User: How does a binder grip a surface where exposed prolines and a leucine sit among amides and charges of both signs? My target is a YdhG-like domain-containing protein from Chitinophagaceae, and my binder is a nanobody.

Target: MALSKHIHNPESVTAFIQNLAPEFALLITAVRQTILNADPRIGEHIKWNAPSFFYIGALPAFDAKTYQRDLLVIHTQKDIALLIFPTGDRIPDSRGILEGNYTDGRRMITIHNMQELQEKAKDLQALIQLWIQEITAKL

Starting nanobody: QVQLVESGGGLVQAGGSLRLSCAASGFTVSTVNNYWYRQAPGKEREWVAAIGVIGDRPEYADSVKGRFTISRDNAKNTVYLQMNSLKPEDTAVYYCYVVYWNEYWGQGTQVTVSA

Predicted starting complex, target first:
Amino acid sequence: MALSKHIHNPESVTAFIQNLAPEFALLITAVRQTILNADPRIGEHIKWNAPSFFYIGALPAFDAKTYQRDLLVIHTQKDIALLIFPTGDRIPDSRGILEGNYTDGRRMITIHNMQELQEKAKDLQALIQLWIQEITAKL
Amino acid sequence: QVQLVESGGGLVQAGGSLRLSCAASGFTVSTVNNYWYRQAPGKEREWVAAIGVIGDRPEYADSVKGRFTISRDNAKNTVYLQMNSLKPEDTAVYYCYVVYWNEYWGQGTQVTVSA
């Protein structure tokens, strides 16, 4: 129990998606697949009452409030996928796809529909790979 | 219809080797990450190995690194787990797993490693 509370739980994410309106569920399912396909070390579970994605590998001990293991959460509202990166300010974003300038370090990517997902998918996956490089640089 | 069928389990003495196969149908194995998990009696299911879409990058749990090798044969639409230097603590039911729009698990194959 001294280790992270992050347990890969794909069944819980599937259950969450199944409770969404059908067309929105299709979008969230596609976003989920895009995130997972970025790197096989990305796990998923429910955190912040929503689908959340994290690094499944070993990390040095850290304070849970620093969110070092947390990649992003998909906040669902009004048929919009709002991807919130708790430590988004730490990710090199040369393509400029991260939104927001919050002092707590969080950043976002807004995806309204399947076409926008298709347009952003490669940059999103590259961003996730850079995040993994950042969090694993000291291993 | 998506299906995953594991095979290759069995009884083996410590120090021995086994090769597990996960034959997939209904999707192409190279389009998603492929995972191996295992579950020992009375324990929670645990991740063992994965092979990624981008770069076919393999990843392993610390407990098996150096002994197990995951691979993918796209022509046969099959994922493998080569298990060498097996230990009694590797005894478990081994499952292959993917997310392809929905999550899919195989039925599992038993691996038993005797002292």

Expert: It has to cover the nonpolar patches while satisfying their polar neighbours. All structures and outcomes here come from computation, not experiment. Numbering runs sequentially along each chain, without an antibody scheme. Each mutant carries swaps in the nanobody and is compared with the parent, the best design so far.

User: Is binding lost with G52W, E59R and W101L?

Expert: Yes, predicted binding declines sharply, and no reliable pose emerges. In the parent, E59 forms a salt bridge with target R41, G52 grazes target P40, and W101 rests against target T29. Charge repulsion, crowding or lost packing could each be responsible.

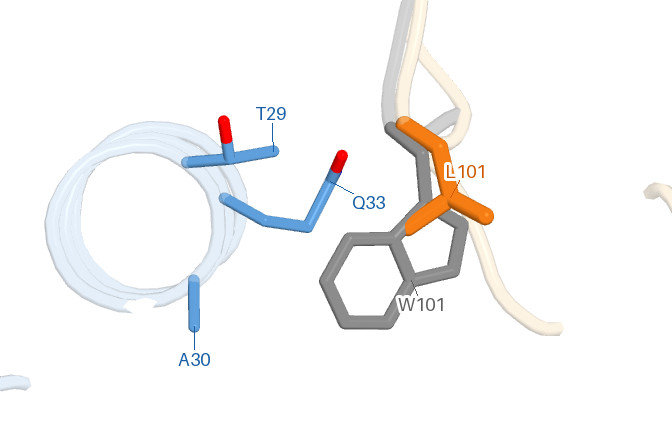
W101L overlaid on the parent's pose, with the old side chain gray, the new one orange, and target T29, A30 and Q33 blue. These views use one predicted model apiece and draw its polar contacts as dashes; the text goes by what most predictions agree on, which may be fewer bonds.

User: Would you keep the Y97I mutant or drop it?

Expert: Drop it; modelled binding suffers badly. Y97 in CDR3 lies against target P10, whereas the mutant has no convincing placement. A flat ring probably suits this spot better than a branched side chain.

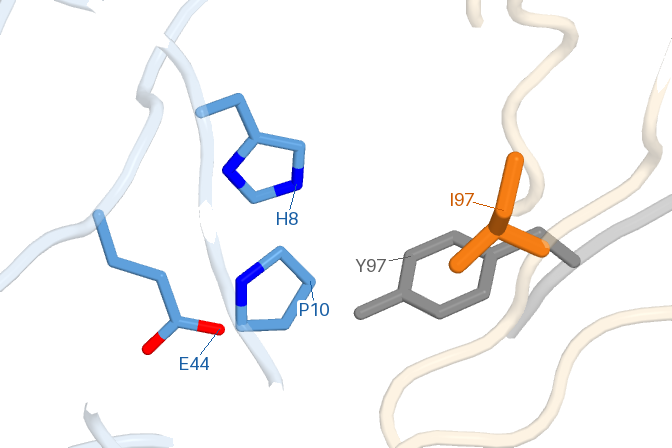
Y97I beside target H8, P10 and E44.

User: Does the mutant with A50I, Y100N and E103D hold on more tightly?

Expert: Seemingly not; its predicted grip loosens greatly. The parent's A50 meets target P40, Y100 brushes target Q33, and E103 lies against target P10 and E11. Isoleucine might crowd P40, but without a dependable pose the cause stays open.

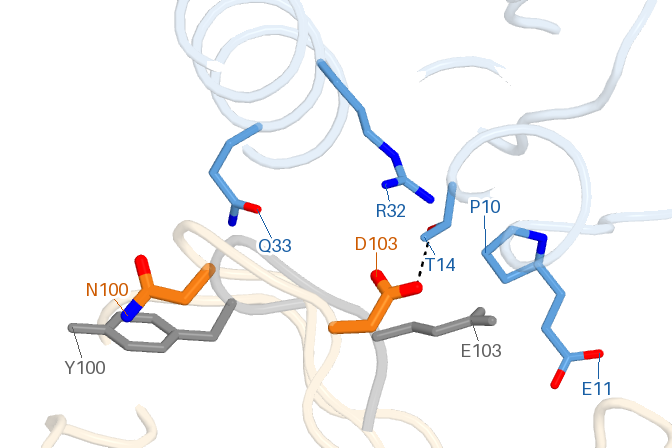
E103D and Y100N with target P10, E11, T14, R32 and Q33.

User: How would Y97H change the interaction?

Expert: It is predicted to strengthen it, so this mutant becomes the parent. Histidine keeps a ring against target P10 and adds a hydrogen bond to target H8. Binder W105 also gains contact with P10 and a hydrogen bond to target E11. These apparently outweigh the hydrogen bonds lost from binder T31 and Y35 to target N37 and P40.

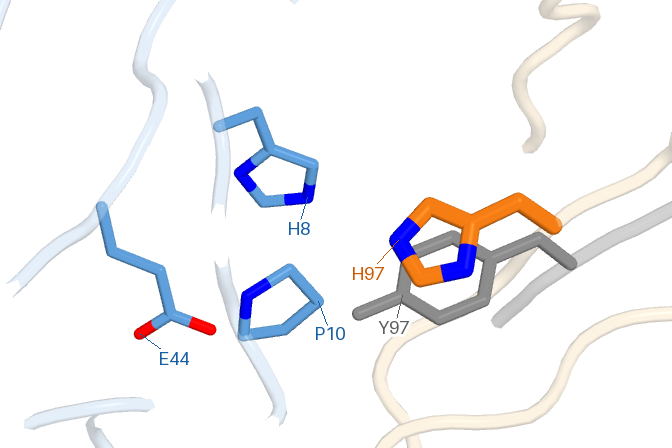
Y97H beside target H8, P10 and E44.

User: Tell me plainly whether T31G, V99F and W101F help or harm binding.

Expert: They help, by prediction, and all carry forward. In CDR3, F99 extends valine's packing on target L36 to R32 and Q33, while F101 gives up tryptophan's contact with target T29 and A30. Both keep their backbone hydrogen bonds to Q33. In CDR1, G31 loses a faint touch on target N37, and elsewhere binder N102 gains a hydrogen bond to target T14. The broader coverage by F99 may matter, though no swap is isolated.

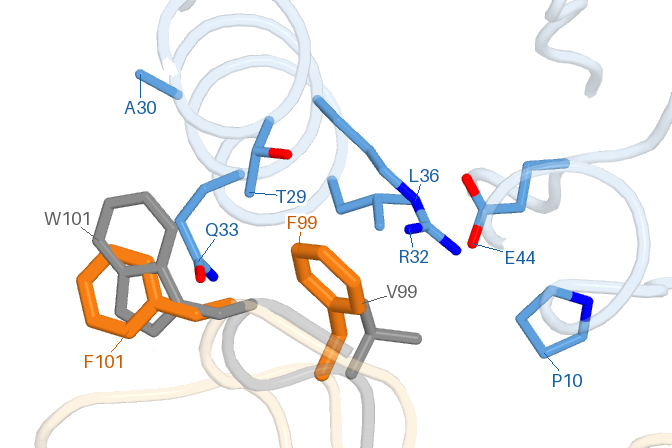
V99F and W101F with target T29, A30, R32, Q33 and L36.

User: Is binding lost with F99L, Y100H and F101N?

Expert: Yes, computed binding declines steeply. These CDR3 positions keep the same partners, and binder W47 loses contact with target R41. The contacts hardly explain so large a drop.

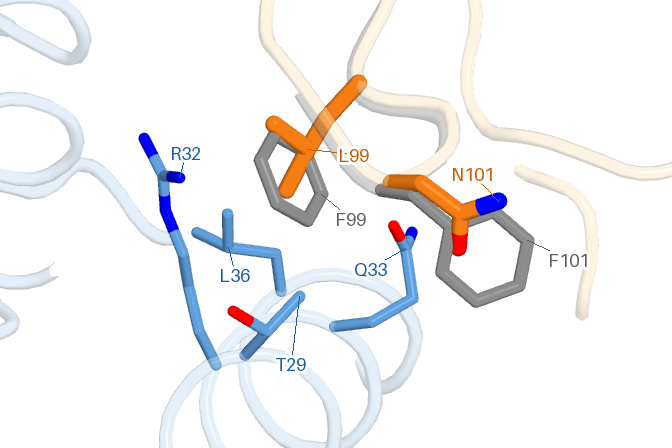
F99L and F101N with target T29, R32, Q33 and L36.

User: Would you keep or drop G31L, F99Q and Y100K?

Expert: Drop them; predicted binding suffers greatly. Q99 retains target L36 and the backbone bond to Q33, but no longer covers R32 and Q33. Binder W105 stops packing against target H8 and P10, while L31 and K100 remain peripheral. Glutamine may be a poor substitute for a broad nonpolar ring.

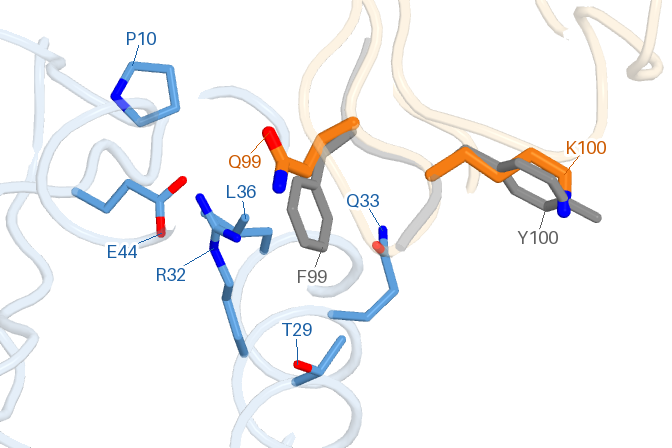
F99Q and Y100K with target R32, Q33 and L36.

User: Does the mutant with H97T, N102D and E103H hold on more tightly?

Expert: Seemingly not; its modelled grip is far looser. T97 loses the hydrogen bond to target H8, and both other swaps forfeit bonds to target T14. H103 bonds to target E44 instead, giving up glutamate's salt bridge with target R32. Dismantling this polar network probably costs more than new contacts with target N37 and A38 repay.

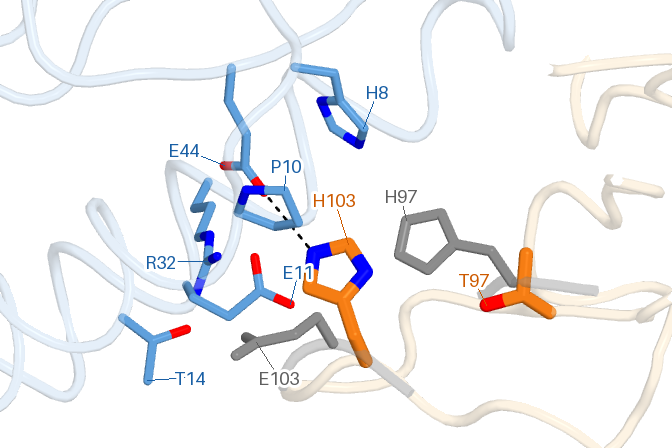
E103H and H97T with target H8, P10, T14, R32 and E44.

User: How would F101Y, N102F and E103Y change the interaction?

Expert: They are expected to weaken it greatly. Y101 adds packing against target T29 and Q33, and Y103 bonds to target E44, but the links to target T14 and the R32 salt bridge disappear. The binder's framework residues Y37, E44 and W47 also release target H8, I7 and R41, respectively. Extra aromatic surface apparently cannot compensate.

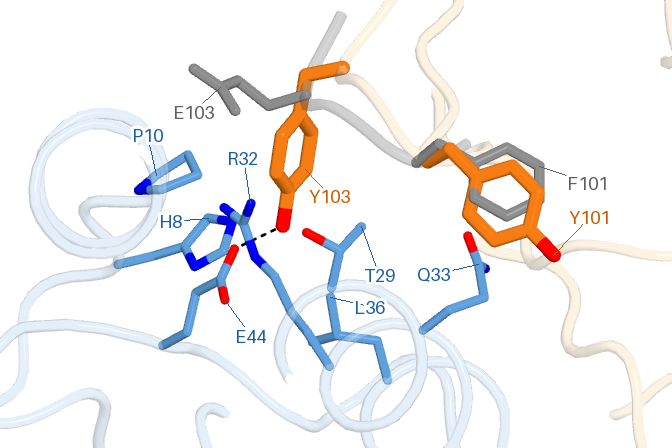
E103Y and F101Y with target P10, T29, Q33 and E44.

User: Tell me plainly whether Y35L, I51R and E103Q help or harm.

Expert: They help predicted binding, and this mutant becomes the parent. Q103 keeps glutamate's contacts with target P10 and E11 and its hydrogen bond to T14. It loses the salt bridge with target R32 but removes a negative charge beside E11, plausibly a favorable trade. L35 in CDR1 touches target P40 less than tyrosine does, position 51 in CDR2 still only skims it, and binder W47 gains target G57. The credit belongs to the set.

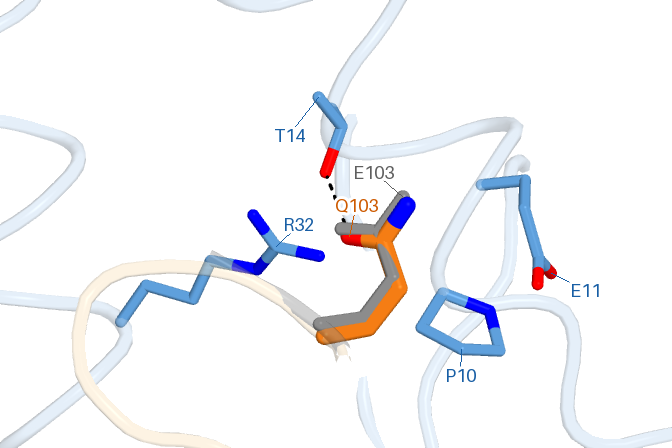
E103Q with target P10, E11, T14 and R32.

User: Is binding lost with I54D, F99A and Y100F?

Expert: Yes, predicted binding falls sharply, leaving no trustworthy pose. The parent's I54 and Y100 only skim the target, so suspicion falls on removing the F99 ring from target R32, Q33 and L36, though the other swaps may contribute.

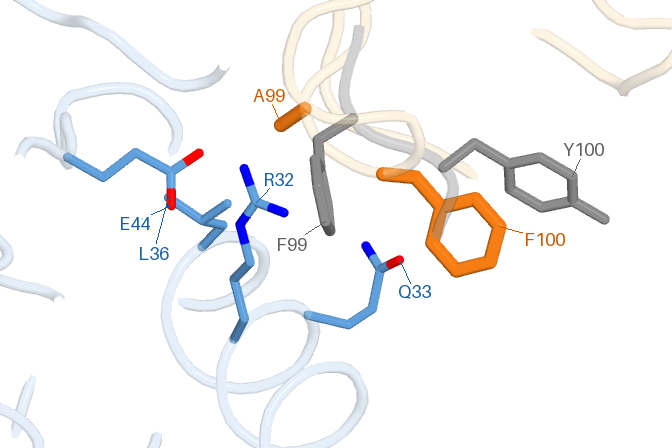
F99A and Y100F overlaid on the parent's pose, with target R32, Q33, L36 and E44.

User: Would you keep or drop I54L, F99G and F101Y?

Expert: Drop them; computed binding suffers heavily. L54 settles against target N37, but G99 loses the ring's packing, positions 99 and 101 lose their backbone bonds to target Q33, and binder N102 releases target T14. Glycine may both leave a gap and loosen CDR3.

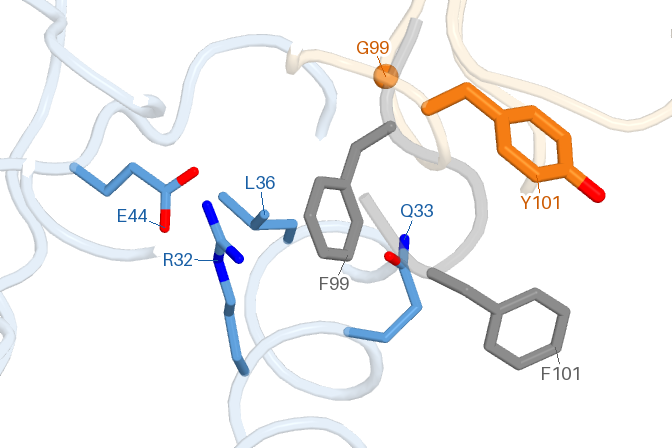
F99G and F101Y with target R32, Q33, L36 and E44.

User: Does the mutant with R51S, G52L and E59R hold on more tightly?

Expert: Seemingly not; its predicted grip is far weaker, with no credible pose. In the parent's CDR2, R51 and G52 graze target P40, and E59 pairs with target R41. Arginine would turn that attraction into repulsion, but both mutants carrying E59R also enlarge G52, so the effects cannot be separated.

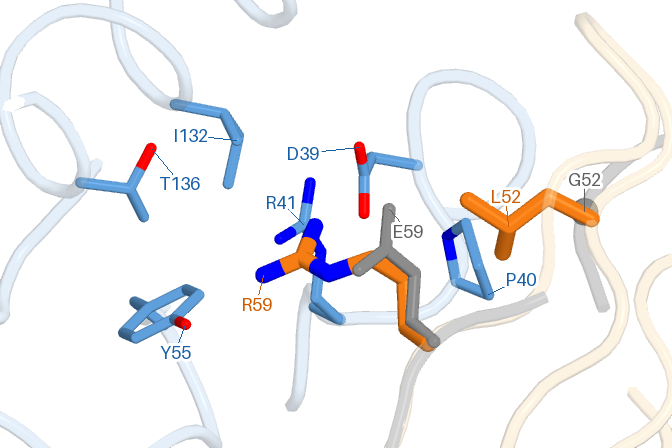
E59R and G52L overlaid on the parent's pose, with target D39, P40 and R41.

User: How would L35Y, F99Y and Q103E change the interaction?

Expert: They would weaken it greatly, according to the prediction. Y35 regains packing against target P40, and E103 recovers the salt bridge with target R32 along with the like charge near E11. Y99 covers the same residues as phenylalanine but loses the backbone bond to target Q33, and binder W47 leaves target G57. The added hydroxyl and restored charge are both plausible causes.

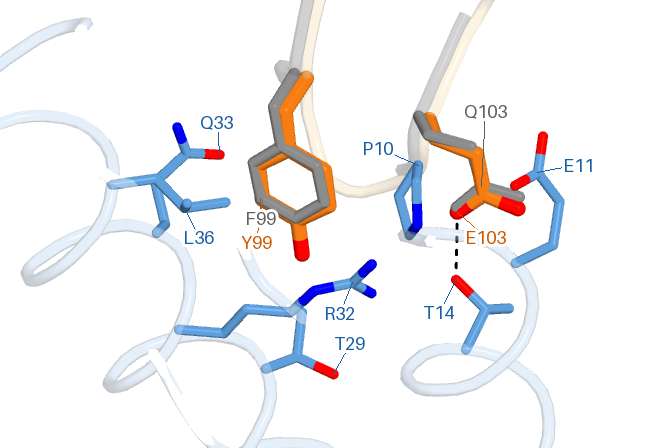
Q103E and F99Y with target E11, T14, R32, Q33 and L36.

User: Tell me plainly whether N33K helps or harms.

Expert: It harms predicted binding severely. N33 in CDR1 hydrogen-bonds to the backbone of target L36 and nestles against P40, whereas the mutant finds no reliable pose. Lysine is probably too long for that fit, and its charge would be costly to bury.

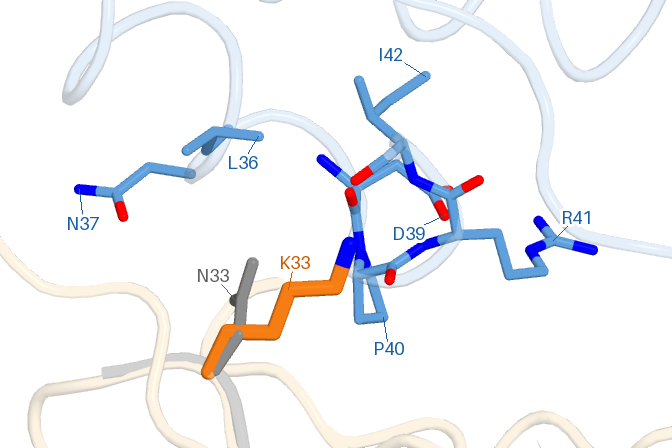
N33K overlaid on the parent's pose, with target L36, N37 and P40.

User: Which design comes out best overall?

Expert: The one carrying T31G, Y35L, I51R, Y97H, V99F, W101F and E103Q. Its predicted binding is far better than the starting design's, and its interface is modelled with confidence.

Final nanobody: QVQLVESGGGLVQAGGSLRLSCAASGFTVSGVNNLWYRQAPGKEREWVAARGVIGDRPEYADSVKGRFTISRDNAKNTVYLQMNSLKPEDTAVYYCHVFYFNQYWGQGTQVTVSA

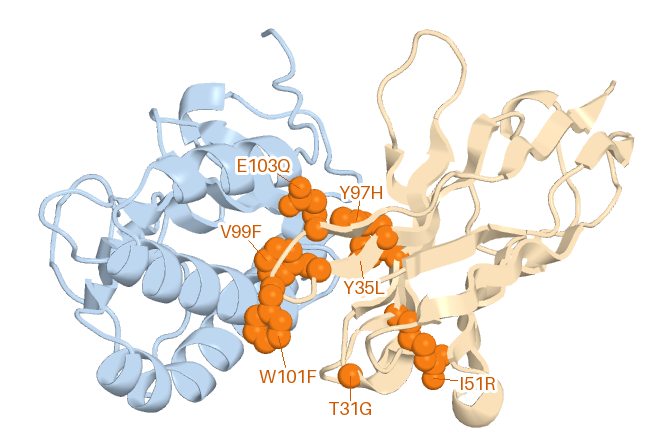
The final complex, with the target pale blue, the binder pale orange, and side chains that differ from the start as orange spheres.

User: What does this target want from a binder?

Expert: The predictions favor a CDR3 with histidine at 97 bonding to target H8, phenylalanine at 99 covering target R32, Q33 and L36, and backbone bonds from 99 and 101 to Q33. Neutral amides at 102 and 103 appear to suit target T14. Elsewhere, they favor keeping compact N33 and A50 against target P40, acidic E59 opposite target R41, and the framework rings W47 and W105 on the flanks.

They disfavor lysine at 33 and isoleucine at 97, each tested alone. Less certainly, because the evidence comes from combined swaps, they argue against shrinking F99 or making it polar, sacrificing the bonds to target T14, and pairing bulk at 52 with a positive charge at 59.